# A nanobody against an HTH cro/C1-type domain-containing protein

A glutamate stood out in the site that this nanobody covered on its target, an HTH cro/C1-type domain-containing protein. It was the one charged residue in the contact patch, and it shared a helix with a leucine, an isoleucine and a valine. All structures and binding effects described here were computed, not measured, and may be mistaken.

Target sequence: MITRPSYLDVFCRRLKQARQAKGLSQKQLGIAAGIDEFVASTRINRYEKGVHEANIQIAQHLATVLGVPLAYLYTEDDELAELMLIFLVLAKPGRGEVMNVARRQRSE

Starting nanobody: QVQLVESGGGLVQAGGSLRLSCAASGRTSSIKAMGWYRQAPGKQRELVAAITSRGGTKYGDFVKGRFTISRGNAKNTVYLQMNSLSVEDTAVYYCAAITFDTGLSLLKHPNLFAYWGQGTQVTVSS

Residues are numbered sequentially along each chain, not by an antibody scheme. In the starting model, the binder's CDR3 loop lay along the glutamate's helix, with Phe100 against target Glu82 and Ile86, His109 against Val89, and Leu112 against Leu85 and Ile86. The framework held a second stretch of the target. Binder Gln39 hydrogen-bonded to the backbone of Gly23, binder Arg45 bonded to the backbone of Gln20 while resting on Gly23, and binder Trp116 covered Gln20 and Ala21.

## CDR3 along the Glu82 helix

Trial 1 introduced N111M/L112V, and the variant was predicted to bind more weakly than the start. Binder Asn111 had only grazed target Ala21, Leu85 and Val89, whereas Leu112 had sat against Leu85 and Ile86. The variant could not be placed reliably. A shorter valine may have fallen short of the helix, but the effects of the two mutations could not be separated.

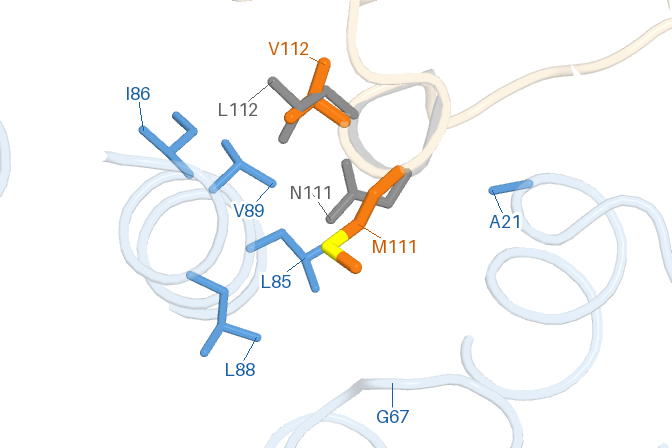
Close-up of N111M/L112V, with old side chains in gray, new ones in orange, and target residues including Ala21, Leu85, Ile86 and Val89 in blue. Only one of the repeated predictions is pictured each time, with dashes for its possible hydrogen bonds; a bond that most other predictions lack is treated as absent in the text.

In trial 2, F100E was predicted to destabilize the complex severely. The binder's phenyl ring had rested on target Glu82 and Ile86, and no dependable pose remained without it. A glutamate here probably both gave up nonpolar contact with Ile86 and brought a negative charge close to that of Glu82.

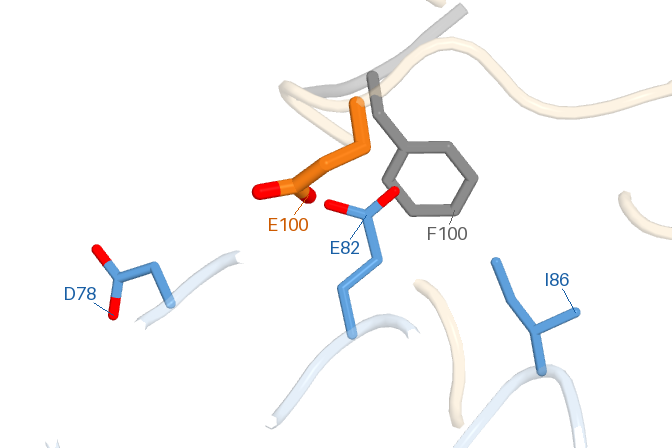
F100E laid onto the earlier design's pose, beside target Asp78, Glu82 and Ile86.

The T102Y variant of trial 3 was predicted to bind far more weakly. Binder Thr102 had made no lasting contact with the target, and the variant's placement was uncertain, so contacts did not explain the loss. A bulky ring may have disturbed the shape of the loop near Phe100.

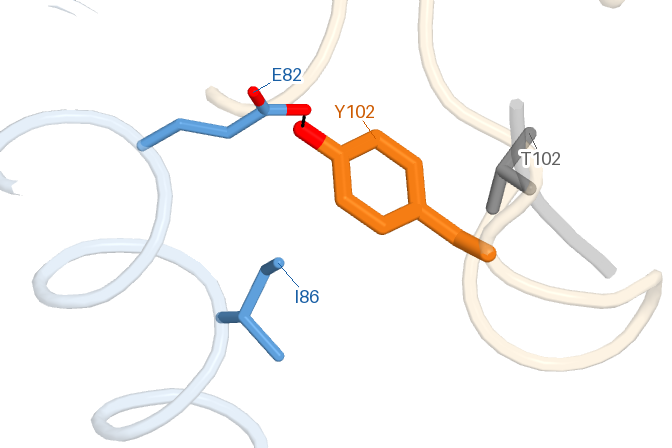
T102Y, shown with target Glu82 and Ile86.

Trial 4 tested N111Y, which was predicted to destabilize the complex greatly. The light contacts of binder Asn111 with target Ala21, Leu85 and Val89 gave way to a model with no clear binding arrangement. The space between those residues may have been too confined for a rigid aromatic side chain.

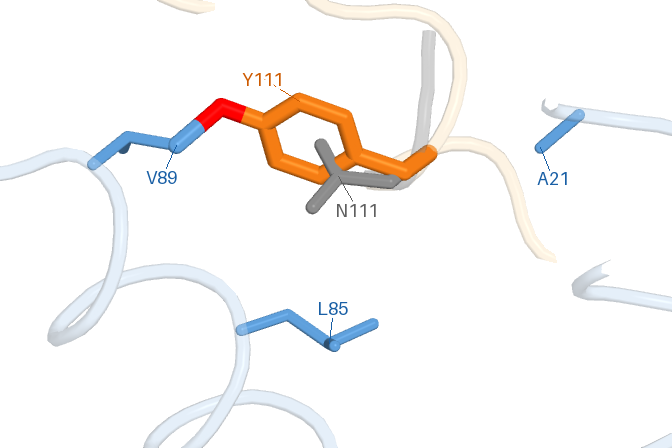
N111Y among target Ala21, Leu85 and Val89.

## CDR3 at the margins of the interface

With L107A/A114S, in trial 5, the nanobody was predicted to bind much more weakly. Binder Leu107 had lacked a steady target partner, and Ala114 had only brushed target Gln17. The variant had no trustworthy pose. Either residue might have supported the fold of the loop, though the contacts did not show how.

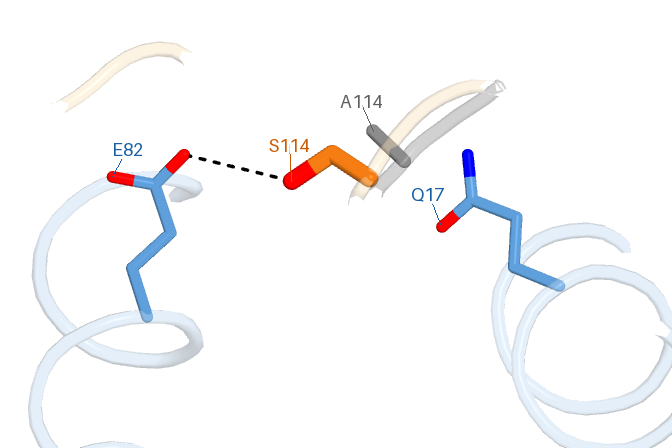
The A114S mutation near target Gln17 and Glu82.

S105D, in trial 6, was predicted to stabilize the complex, and this variant replaced the start as the best design so far. Neither serine nor aspartate at this CDR3 position kept in contact with the target. Any benefit was presumably indirect, perhaps through the loop's preferred conformation or its overall charge.

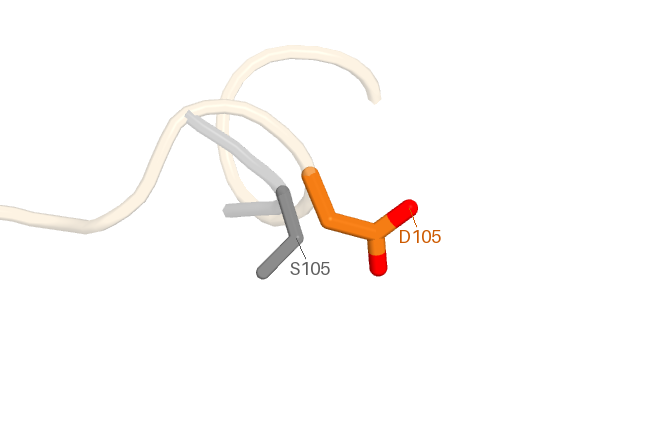
S105D, with no target residue close enough to be drawn.

Trial 7 added P110N/F113H to the Asp105 design, and the pair was predicted to destabilize the complex sharply. Binder Pro110 had lightly touched target Ala21, as Phe113 had touched Gln17, and the variant could not be positioned with confidence. Both mutations made the loop more polar, and one removed proline's restraint on the backbone. Either could have been responsible.

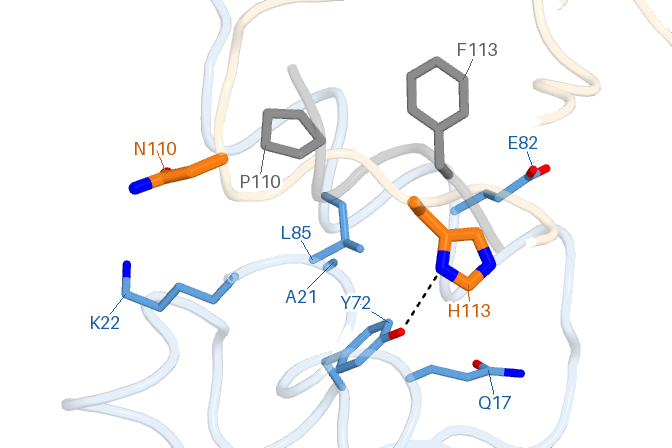
P110N/F113H with nearby target residues, including Gln17, Ala21, Lys22 and Tyr72.

## The nonpolar surface around Leu85 and Ile86

In trial 8, the F100M variant was predicted to bind far more weakly. Binder Met100 still lay against target Glu82 and Ile86, the same partners that phenylalanine had. Reaching them with a nonpolar side chain was apparently not enough: a broad, rigid ring probably covered this surface better than a flexible chain did.

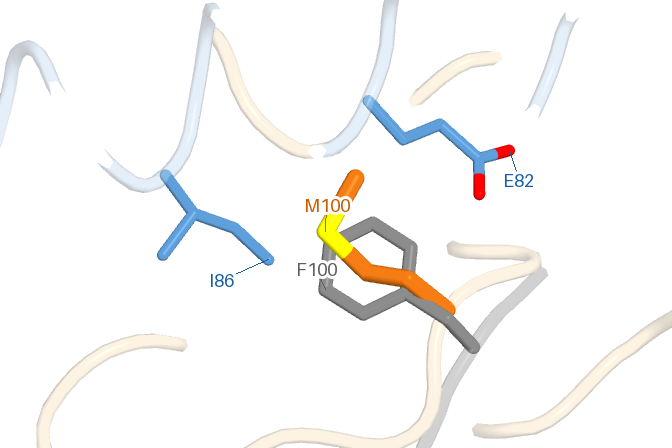
F100M against target Glu82 and Ile86.

Trial 9 combined N111L/F113Y and was predicted to stabilize the complex, so both mutations joined Asp105 in the best design so far. Where binder Asn111 had skimmed target Gln17, Ala21, Leu85 and Val89, leucine settled against Val68 and Leu85. Its neighbour Leu112 also gained contact with target Val89. Binder Tyr113 only grazed Gln17, as phenylalanine had. The contacts suggested a benefit from replacing a polar amide with hydrocarbon in nonpolar surroundings, but neither mutation was tested alone.

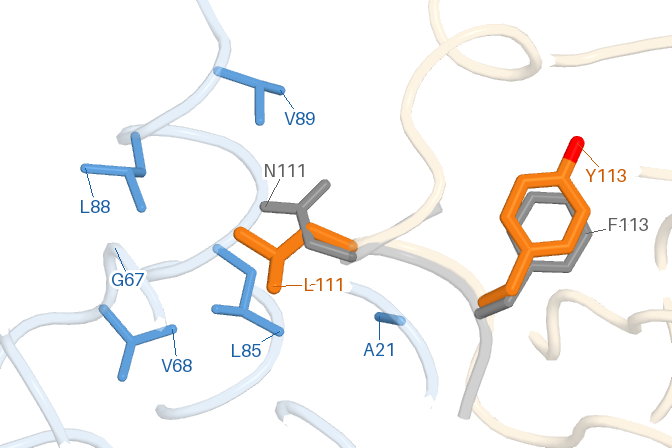
N111L/F113Y with target residues including Ala21, Val68, Leu85 and Val89.

F100A/H109F followed in trial 10 and was predicted to destabilize the complex heavily. Binder Phe100 had covered target Glu82 and Ile86, and His109 had leaned on Val89, but the variant found no reliable pose. Losing the ring at position 100 was a plausible cause, given the earlier substitutions there, although this trial did not isolate it.

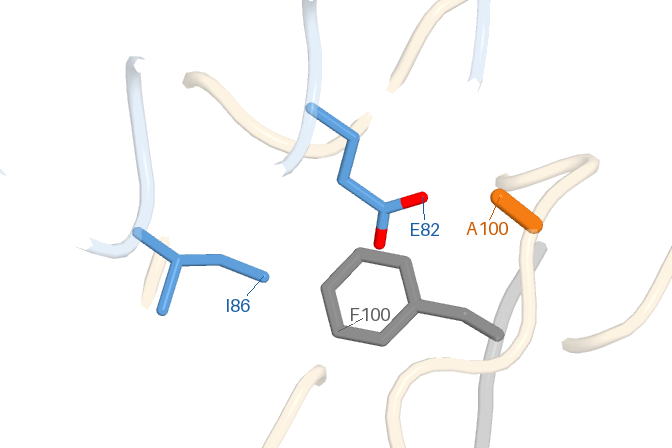
The F100A mutation beside target Glu82 and Ile86.

## The edges at Ala21 and Val89

Carrying P110Y, the design in trial 11 was predicted to bind much more weakly. Binder Pro110 had scarcely reached target Ala21, while tyrosine lay against Ala21 and Lys22 and hydrogen-bonded to the latter. Elsewhere, however, binder Leu111 lost target Leu85 and Trp116 lost Gln20. The large ring seemed to gain its local contacts at the expense of more useful packing.

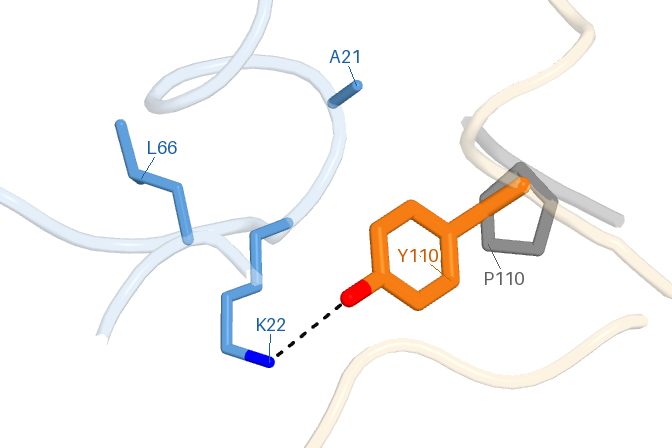
P110Y with target Ala21, Lys22 and Leu66.

Trial 12 made the mutation L106I, which was predicted to destabilize the complex greatly. Binder Leu106 had brushed target Ile86, Val89 and Leu90, and isoleucine pressed more closely on the first two. Binder Gln44 gained contact with target Leu24, and Pro110 with Ala21. But binder Arg45 traded its hold on Gln20 and Gly23 for a backbone-to-backbone hydrogen bond with Lys22, and Leu111 left Val68. Moving the side chain's branch nearer the backbone appeared to rearrange contacts as far away as the framework.

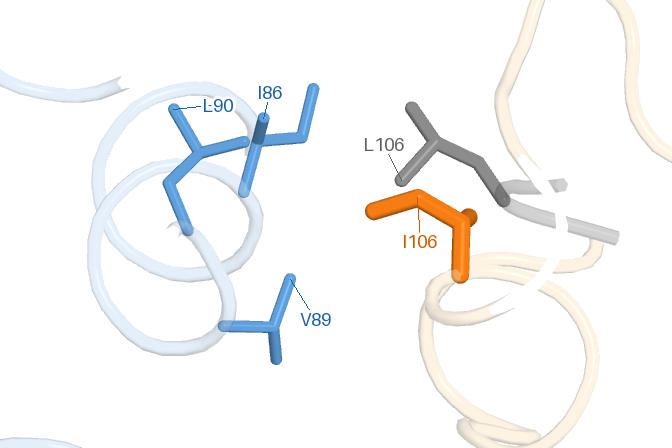
L106I next to target Ile86, Val89 and Leu90.

The L106V variant in trial 13 was also predicted to bind far more weakly. Valine kept only a faint contact with target Val89, and the pose shifted. Binder Gln44 met target Leu24, while Arg45 lay against Lys22 and bonded to its backbone instead of that of Gln20. Binder Leu111 lost Val68, and Trp116 lost Gln20. The two trials suggested that β-branched residues at 106 seated the nanobody less favorably.

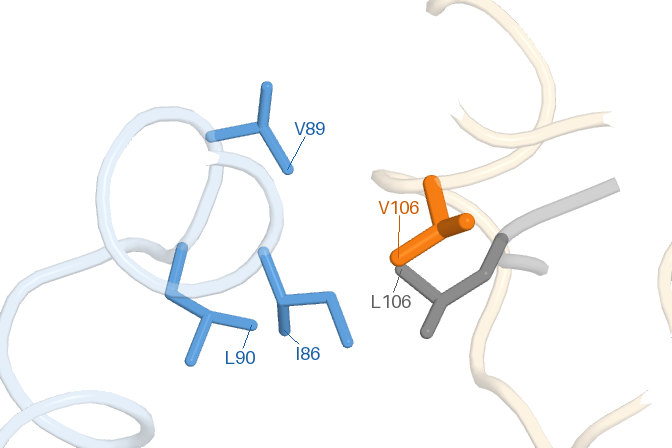
L106V next to target Ile86, Val89 and Leu90.

In trial 14, H109M was predicted to destabilize the complex severely. Binder His109 had rested on target Val89, and with methionine the nanobody had no well-defined placement. Greater hydrophobicity alone did not seem to suit this position, where a flat ring may have mattered more.

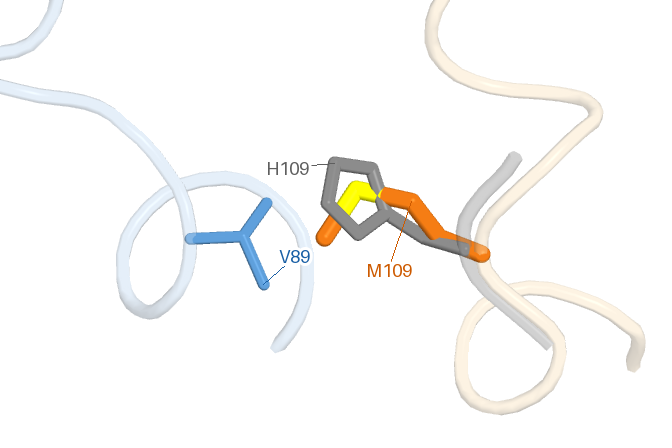
H109M beside target Val89.

Trial 15 tried H109Y, and the nanobody was predicted to bind more weakly. Tyrosine preserved the contact with target Val89, but binder Leu112 lost its own contact with that residue. The ring may have filled histidine's role in part while crowding the adjacent packing.

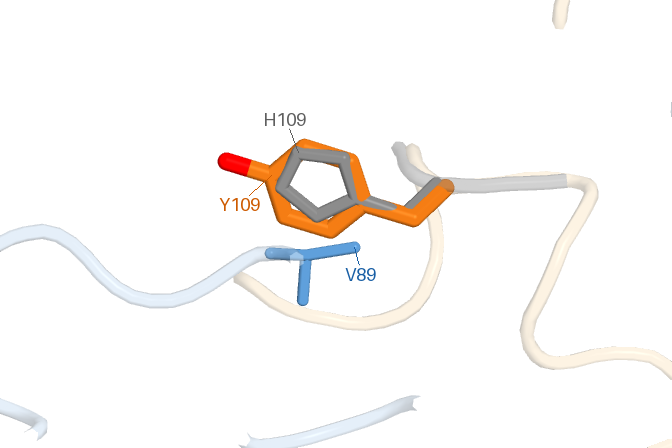
H109Y beside target Val89.

H109F alone, in trial 16, was predicted to destabilize the complex. Phenylalanine lay on target Val89 as histidine had, so the contacts offered no explanation. Histidine's smaller size or its polarity may have suited this edge. The loss was milder than in trial 10, implying that F100A had added to the damage there.

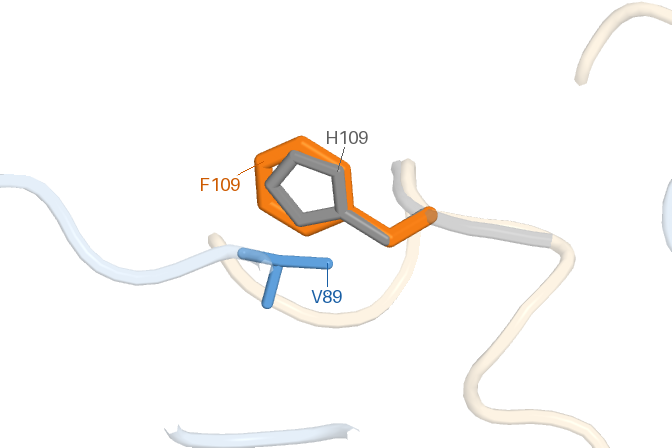
H109F beside target Val89.

## The hollow between Ala21, Val68 and Leu85

Trial 17 paired P110I/L111I, giving a variant predicted to bind more weakly than the best design so far, still that of trial 9. Binder Ile110 made fuller contact with target Ala21 than proline had, and Ile111 reached Ala18 as well as Val68 and Leu85. Meanwhile binder Leu112 lost Val89 and Trp116 lost Gln20. Those losses may have outweighed the new packing.

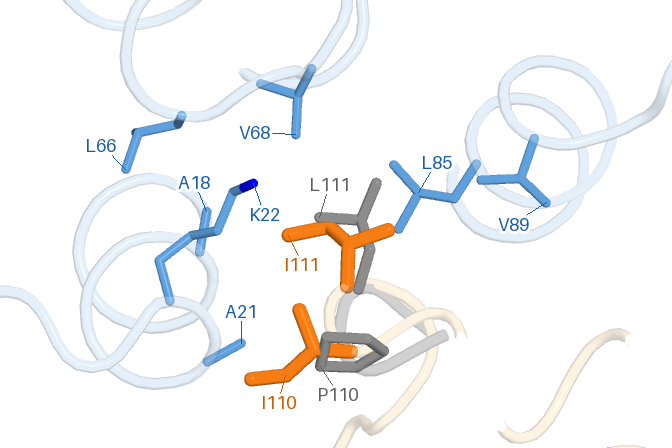
P110I/L111I with target residues including Ala18, Ala21, Val68 and Leu85.

With P110A, in trial 18, the nanobody was predicted to bind more tightly, and the mutation was carried forward. Alanine sat against target Ala21, which proline had only grazed, and no contacts were lost elsewhere. A methyl group probably fitted here without displacing its neighbours, though freeing the backbone from proline's ring could also have helped.

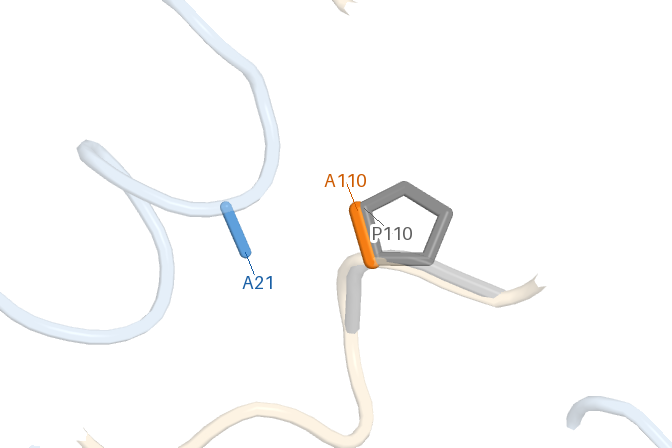
P110A opposite target Ala21.

Trial 19 added L111I to the Ala110 design and was predicted to stabilize the complex further. Binder Ile111 kept leucine's contacts with target Val68 and Leu85, added Ala18, and made a backbone hydrogen bond to Gln17. These gains apparently outweighed the loss of contact between binder Leu112 and target Val89. This variant differed from that of trial 17 only at position 110, so alanine was favored over isoleucine as the neighbour of Ile111.

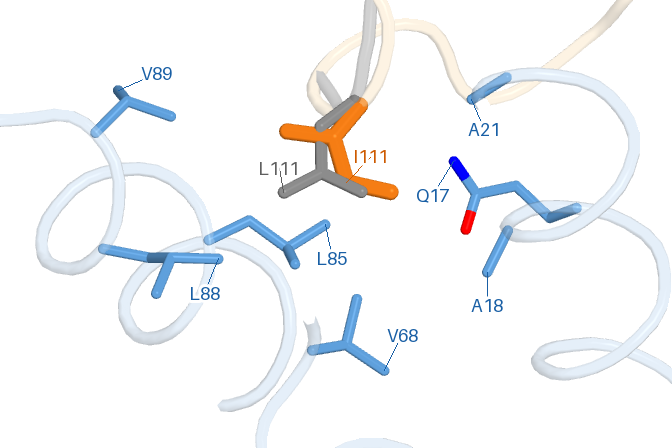
L111I among target residues including Gln17, Ala18, Val68 and Leu85.

## The whole interface

The design from trial 19 was the best overall. It carried S105D/P110A/N111I/F113Y relative to the start and was predicted to bind far more tightly, with a confidently modelled interface.

Final nanobody: QVQLVESGGGLVQAGGSLRLSCAASGRTSSIKAMGWYRQAPGKQRELVAAITSRGGTKYGDFVKGRFTISRGNAKNTVYLQMNSLSVEDTAVYYCAAITFDTGLDLLKHAILYAYWGQGTQVTVSS

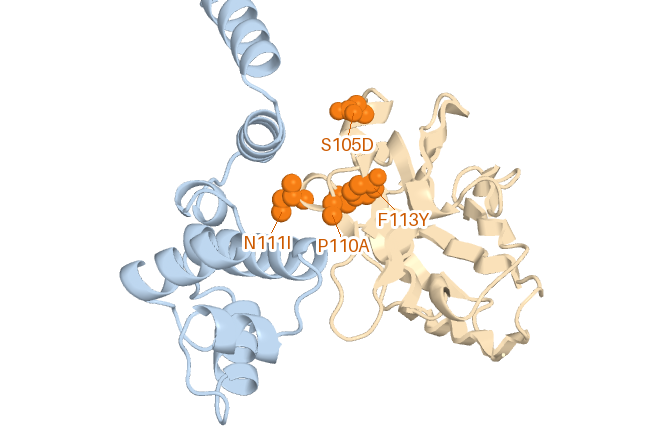
The whole final complex, with the target in pale blue, the binder in pale orange, and side chains that differ from the start as orange spheres.

The predictions favored a binder that covered the target's nonpolar surface with closely sized side chains. Along the Glu82 helix, that meant phenylalanine at binder position 100 over target Glu82 and Ile86, histidine at 109 on Val89, and leucine at 112 on Leu85 and Ile86. In the adjoining hollow, it meant a small alanine at 110 against Ala21 and a branched aliphatic residue at 111, preferably isoleucine, against Ala18, Val68 and Leu85.

Around that core, binder Ile111 and Tyr113 made backbone hydrogen bonds to target Gln17. Framework Gln39 and Arg45 bonded to the target backbone at Gly23 and Gln20, and Trp116 covered Gln20 and Ala21. Aspartate was favored at binder position 105 despite having no steady partner.

The predictions argued against removing the ring at 100, replacing histidine at 109 with more hydrophobic residues, putting tyrosine at 102, 110 or 111, and using β-branched residues at 106. New local contacts were a poor bargain when they came with the loss of the framework's contacts with target Gln20.